# Engineering a nanobody against a DUF465 protein

The target is a DUF465 domain-containing protein from Alphaproteobacteria.

Target sequence: MDGEFLDQQTLTETIEGLREQHVALNHEVDALTENGVIDQLKYARLKKEKLRIKDAISHLEDQLTPDIIA

Starting nanobody, numbered sequentially along the chain: QVQLQESGGGLVQAGGSLRLSCTTSGFTSVLFLDSWFRQAPGEEREFVGAIIEGSSSTDYADSVKGRFTISRDNAKNTFYLQMNSLKTEDTAVYYCAKGDIHILSRRPRDYDYWGQGTQVTVSS

Folding the sequences together gives this model.
């Protein structure tokens, strides 16, 4: 049975994957600033990507159905 | 300027295999739902399957589960559709598409970027 949206299990897995990516980007940003030498373009790109991931997680979490939580 | 280009279509015998590629360009750092659709003559576009950019999560239409596999090579900005155990019913124009990850959708109207399509013909 094919619905109009991807399965709820896929939604959950995507959120988990995005959280892992967000953690990895935090470490990458920390590594860039650790030695006092910063590639400004790379730093700006990574911060932008972190914000996009956080926004995506928030939107996807709003799509989780409450009936599945129990 | 963003583009998607399918390749790898052609004529194949039933039971055979074929791999389609979708090469993308102009996308810099984005999160997308990378999907394949197909359209047979006289039919509407049909969802085939999807892979979430940045994770290994995949989702498939029931009609292709176990036969088709989607994968991605981020270094090449390319995602693939491996089609095995092909049936004559799989004959269609195949399209790759990218949709907004904020909506994990199977509906064509929720996808913002489309390739031009590649013909797959499965003969008996």
């Amino acid at each position: 049975m094919d619905g109009e949206f991807l399965d709820q299990q896929t939604l959950t897995e995507t959120i988990e994957g995005l959280r892992e990516q967000h953690v990895a980007l935090n470490h990458e940003v920390d590594a860039l600033t650790e030695n006092g030498v910063i590639d400004q373009l790379k730093y700006a790109r990574l911060k932008k990507e972190k914000l996009r991931i956080k926004d995506a997680i928030s939107h996807l979490e709003d799509q989780l159905t409450p009936d599945i939580i129990a | 300027q963003v583009q998607l280009q399918e390749s790898g279509g052609g004529l194949v015998q039933a039971g055979g295999s074929l791999r389609l590629s979708c090469t993308t360009s102009g996308f810099t750092s984005v999160l997308f739902l990378d999907s394949w659709f197909r359209q047979a003559p006289g039919e509407e576009r049909e969802f085939v399957g999807a892979i979430i950019e940045g994770s290994s999560s995949t989702d498939y239409a029931d009609s292709v589960k176990g036969r088709f596999t989607i994968s991605r090579d981020n270094a090449k900005n390319t995602f693939y559709l491996q089609m095995n155990s092909l049936k004559t019913e799989d004959t269609a124009v195949y399209y790759c598409a990218k949709g907004d990850i904020h909506i994990l959708s199977r509906r064509p109207r929720d996808y913002d970027y489309w390739g031009q399509g590649t013909q797959v013909t499965v003969s008996s």

The structures and binding effects described here may be plausible, but all are computed predictions rather than measurements.

## Design 1: L31V/S105A

The mutations L31V/S105A are predicted to make the nanobody bind worse than the starting sequence, which remains the working design. Binder L31, in the CDR1 loop, rests against the hydrophobic target residues L18 and I53, while S105 in CDR3 touches target F5. Valine shortens the first side chain, and alanine removes the hydroxyl from the second. Either loss could matter, but the variant cannot be placed reliably on the target, so its contacts are unknown.

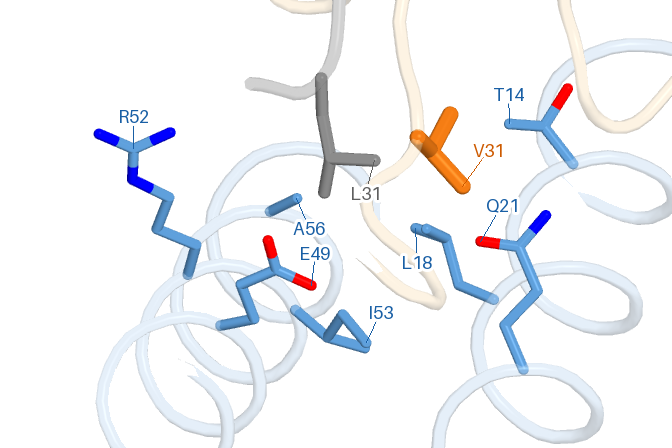
L31V is shown near target L18, R52 and I53, with the old side chain in gray, the new one in orange and target residues in blue. These views use one predicted model apiece and draw its polar contacts as dashes; only those that persist from model to model count as bonds in the text.

## Design 2: E53Y/L104T

If E53Y/L104T is made, the binder is expected to bind worse. Binder E53 in CDR2 only grazes target Q21. L104 in CDR3 is much more involved, nestling among target L6, L11, T14 and L60 and forming a main-chain hydrogen bond with L6. A smaller, polar threonine probably suits that largely hydrophobic site poorly, although the pairing and the lack of a dependable model leave the cause open.

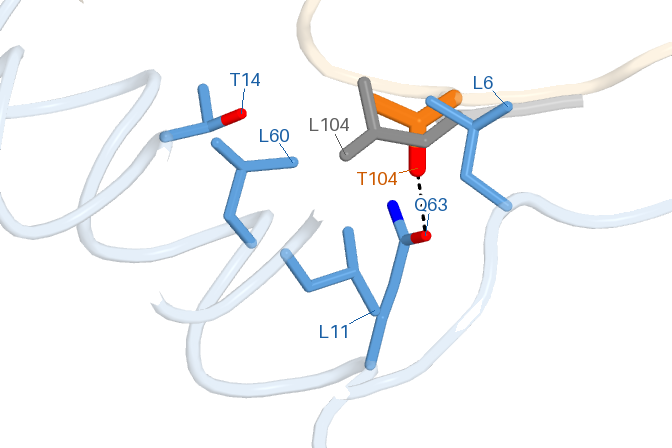
L104T is shown among target L6, L11, T14 and L60.

## Design 3: H102L/I103Y

Following H102L/I103Y, predicted affinity decreases relative to the working design. In the binder's CDR3, H102 hydrogen-bonds to target D55 and lies against A56 and H59, while I103 meets target F5. Leucine cannot form that side-chain bond, and tyrosine needs more room than isoleucine. Both are possible costs, but the variant's position is too uncertain to show either.

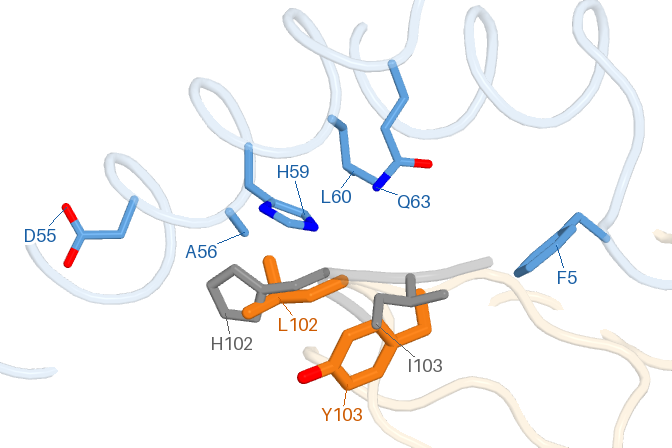
H102L/I103Y is shown with target F5, D55, A56 and H59.

## Design 4: S29H/S57H

S29H/S57H makes the binder's modelled hold on the target weaker. Both serines sit at the edge of contact, S29 in CDR1 near target E49 and R52, and S57 in CDR2 near target T10, E13 and T14. No trustworthy complex emerges for the histidines. Their rings may be too bulky, but the light original contacts do not explain the result.

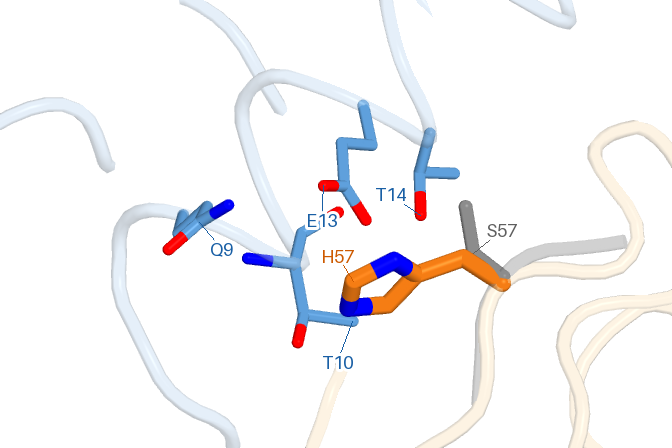
S57H is shown near target T10, E13 and T14, with the variant laid onto the working design's pose.

## Design 5: S55R/S105Y

If S55R/S105Y is introduced, the binder is predicted to bind far worse. Binder S55 in CDR2 just brushes target Q21, and S105 adjoins target F5. Each small serine becomes a much larger residue, and arginine adds a positive charge. Crowding is a reasonable guess, though without a reliable structure it cannot be assigned to either site.

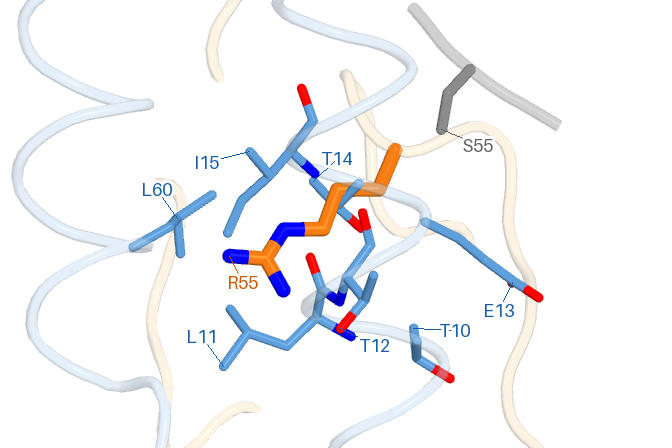
S55R is overlaid on the working design's pose, with target T10, E13 and T14 among the residues drawn.

## Design 6: I52V/R106W

Computed affinity after I52V/R106W falls far below that of the working design. Binder I52 in CDR2 contacts target T14. R106 in CDR3 runs along target E4, F5 and L6, bonds backbone to backbone with E4, and forms salt bridges with D2 and D7. The variant has no well-defined placement. Losing a positive charge beside this acidic stretch seems a likelier cause than trimming one carbon from I52, but the pair does not separate them.

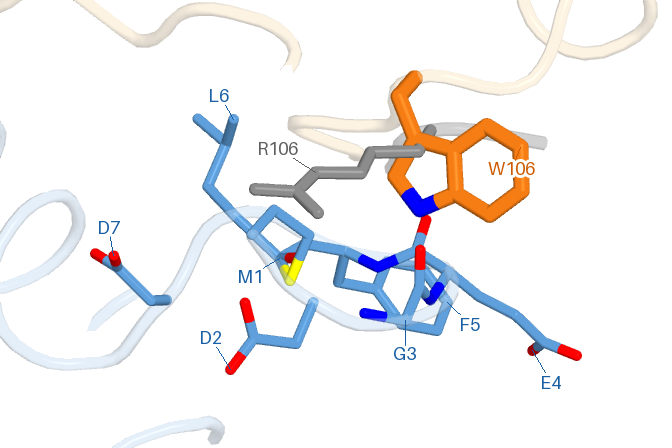
R106W is shown beside the target segment from M1 to D7.

## Design 7: H102R/R107A

H102R/R107A leaves predicted binding about the same. Binder R102 replaces the histidine's hydrogen bond to target D55 with a salt bridge and still touches A56 and H59. Farther along CDR3, A107 gives up the arginine's packing against target E4 and F5 and its salt bridge to E4. Binder R109 now pairs with E4 instead, while S105 loses contact with F5. Gains and losses may cancel, and neither mutation is carried forward.

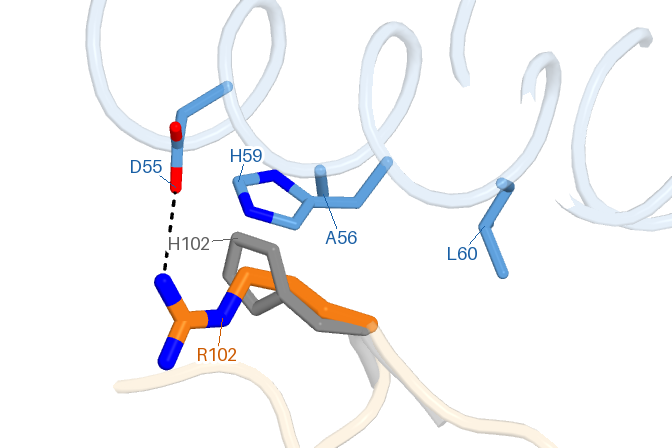
H102R is shown with target D55, A56, H59 and L60.

## Design 8: S105H

If S105H is made alone, the binder is expected to bind worse. The serine lies against target F5, between binder L104 and R106, which both hydrogen-bond to the target's backbone. A histidine ring may not fit where the chains run so close. That remains an inference, since the variant's binding geometry is unresolved.

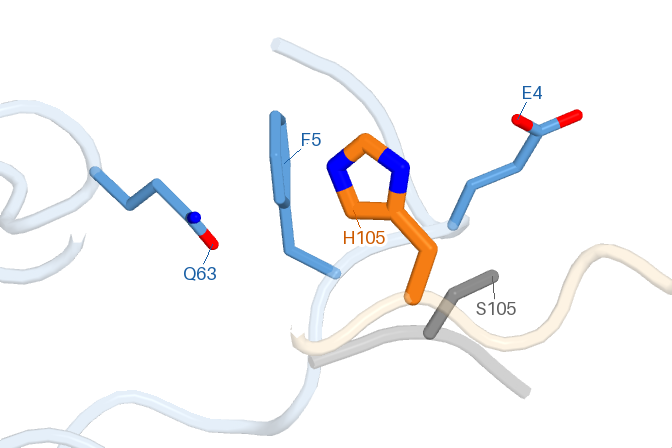
S105H is shown near target E4, F5 and Q63.

## Design 9: S105N

With S105N, predicted affinity decreases against the same working design. Asparagine is smaller than histidine and, like serine, can form hydrogen bonds, yet it too yields no convincing complex. Polarity alone therefore seems insufficient beside target F5, where the length and shape of the side chain may matter more.

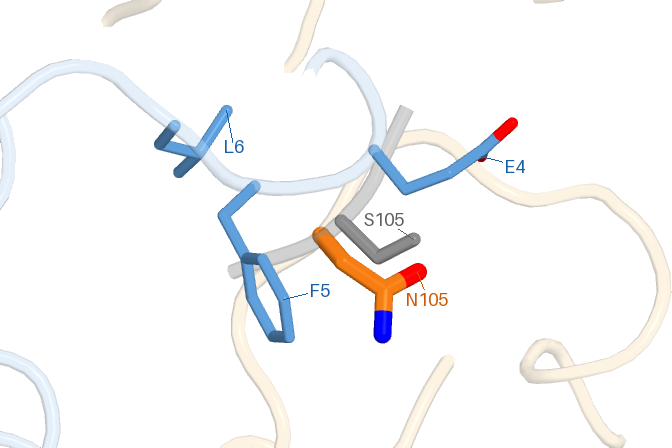
S105N is shown alongside target E4, F5 and L6.

## Design 10: R106Q

R106Q is predicted to make the binder grip the target less well. Glutamine is fairly long and polar, but it is neutral and cannot reproduce the arginine's salt bridges to target D2 and D7. Its actual contacts cannot be established. Still, this single mutation suggests that the charge or reach of R106 matters in its own right.

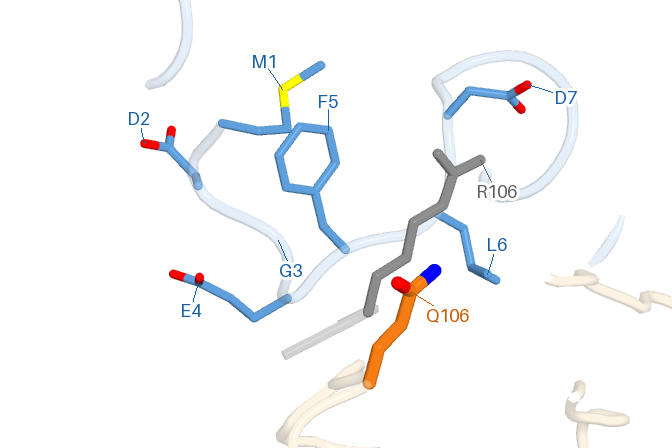
R106Q is shown with target D2, E4, F5, L6 and D7.

## Design 11: I103Y/R107S

If I103Y/R107S is made, modelled binding is worse. Both original CDR3 residues touch target F5, and R107 also lies against target E4 and forms a salt bridge with it. The new arrangement is uncertain. Suspicion falls on I103Y, which also appears in design 3, whereas design 7 tolerates losing R107, but neither mutation is tested alone. The starting sequence is still the working design.

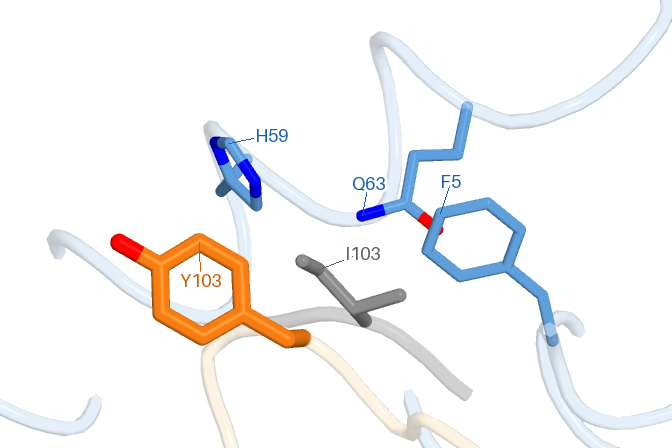
I103Y is shown near target F5, H59 and Q63.

## Design 12: I52V/D59E

Following I52V/D59E, both in CDR2, predicted affinity increases. Binder V52 preserves the contact with target T14. E59, like the aspartate before it, touches target L6 and hydrogen-bonds to T10 and the backbone of D7, but it also packs against D7. Its negative charge stays close to that of D7, and binder R106 loses its salt bridge to that residue.

Glutamate's extra reach may improve the fit enough to outweigh these costs, though credit belongs to the pair. The tolerance of V52 here also points to R106W as the main problem in design 6. Both mutations enter the working design.

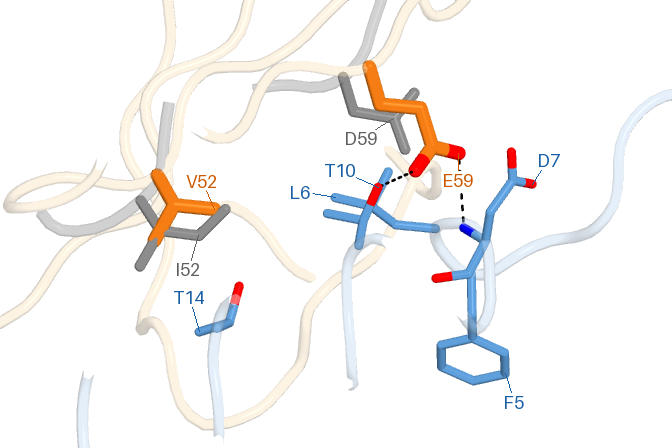
I52V/D59E is shown with target L6, D7, T10 and T14.

## Design 13: G54V

G54V is predicted to make the binder bind far better. Glycine at this CDR2 position has no side chain and scarcely reaches target Q21. Valine settles against G17 and L18 on a target helix. Because G17 also lacks a side chain, it plausibly leaves a hollow that a compact hydrophobic group can fill.

CDR1 gains contacts too: binder S29 hydrogen-bonds to target E49, and L31 leans against the same residue. Part of the benefit may thus come from better seating of the neighbouring loop. G54V is kept.

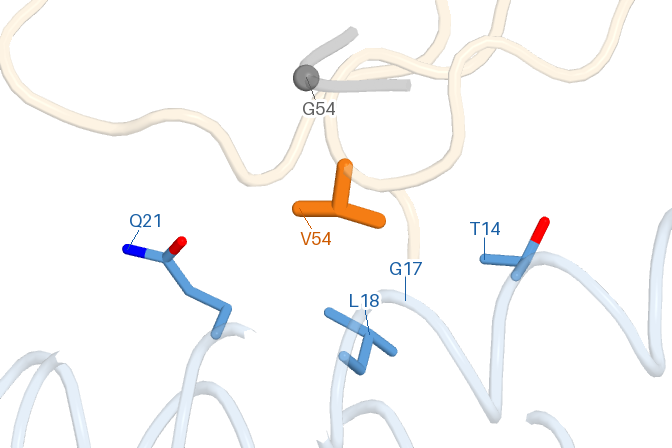
G54V is shown beside target T14, G17, L18 and Q21.

## Design 14: I101V/S105T

If I101V/S105T is added in CDR3, the binder is expected to bind better. In the working design, I101 touches target T14, whereas V101 meets the hydrophobic target residue L18. Binder T105 retains the contact with target F5 and adds a hydrogen bond to the backbone of E4. Unlike the alanine, tyrosine, histidine and asparagine tried here, threonine keeps a hydroxyl close to the main chain, which may explain its fit. Either mutation could supply the gain, and both are carried forward.

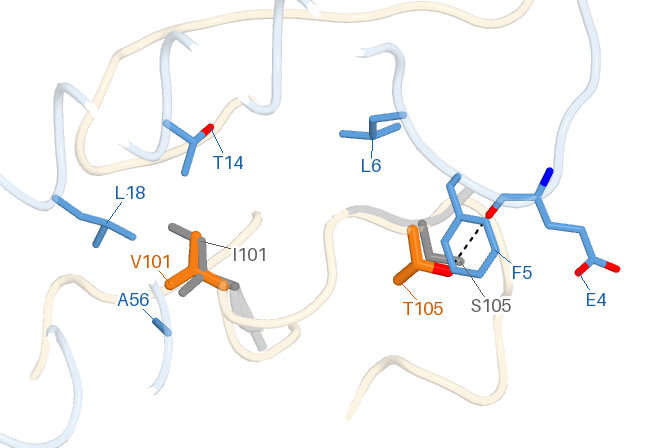
I101V/S105T is shown with target E4, F5, T14 and L18.

## Design 15: S55Y

After S55Y, computed affinity drops sharply relative to the working design. Binder S55 by now only skims target E13 and T14. Tyrosine makes fuller contact, with target E13 and G17, but binder V30 loses its contact with target Q21. The large ring may shift how the nearby loops sit on the helix, so added local contact need not improve the whole interface. Serine stays.

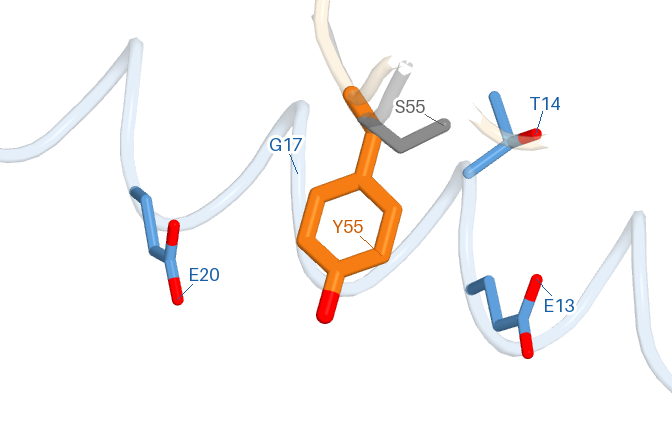
S55Y is shown near target E13, T14, G17 and E20.

## Design 16: S55Q/L104P

S55Q/L104P makes predicted binding far worse. Binder Q55 reaches target E13 and G17, as tyrosine does. P104 keeps the main-chain hydrogen bond to target L6 and still touches L6, L11 and L60, but trades target T10 and T14 for Q63.

Elsewhere, binder H102 gains hydrogen bonds to target D55 and the backbone of A56, while binder F47, V101 and I103 lose their contacts with target L6, L18 and F5, respectively. This loss of hydrophobic packing probably outweighs the polar gains, though the mutations' separate effects are unknown. Neither is kept.

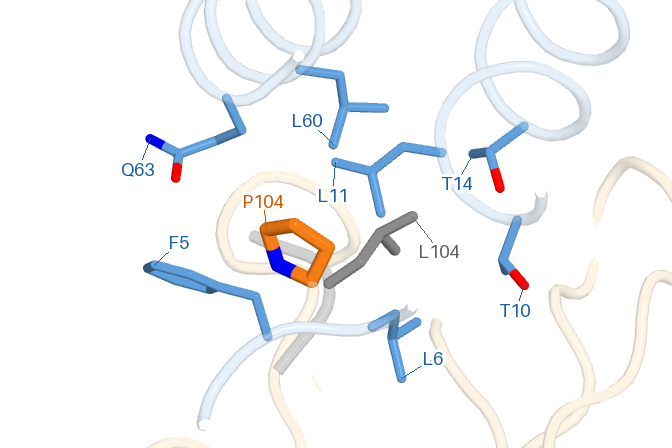
L104P is shown among target L6, T10, L11, T14, L60 and Q63.

## The best design and what the target favors

The best overall is design 14, which carries I52V/G54V/D59E/I101V/S105T. It is predicted to bind far better than the start, and its interface is modelled with confidence.

Final sequence: QVQLQESGGGLVQAGGSLRLSCTTSGFTSVLFLDSWFRQAPGEEREFVGAIVEVSSSTEYADSVKGRFTISRDNAKNTFYLQMNSLKTEDTAVYYCAKGDVHILTRRPRDYDYWGQGTQVTVSS

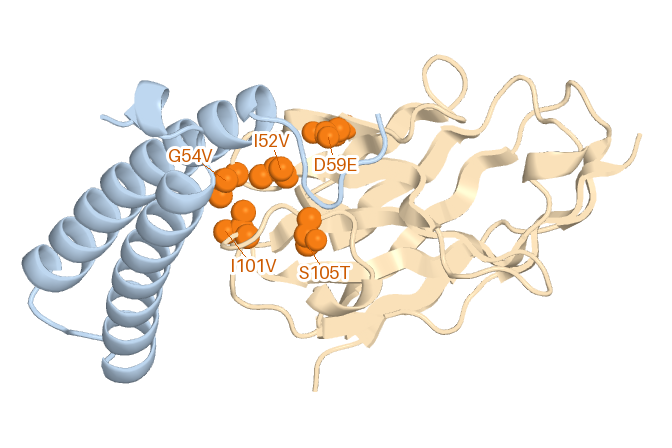
The final complex is shown with the target in pale blue, the binder in pale orange and the side chains of I52V/G54V/D59E/I101V/S105T as orange spheres.

The predictions favor a binder whose CDR3 follows the target's acidic N-terminal segment, with backbone hydrogen bonds from positions 104 and 106. Arginine is preferred to glutamine at 106, and leucine at 104 fills the site around target L6, L11 and L60. Beside target F5, the best design has isoleucine at 103 and a small hydroxyl-bearing residue at 105. Positions 102 and 107 allow some change, at least together.

Against the target's helices, the predictions favor compact hydrophobic side chains. The clearest case is binder V54 against target G17 and L18, accompanied by binder V52, V101 and L31. Binder E59 and S29 add hydrogen bonds around this packing.

The models argue against enlarging binder S55, placing a ring or an amide at 105, or replacing R106 with a neutral residue. On the weaker evidence of paired mutations, they also discourage tyrosine at 103 and threonine or proline at 104.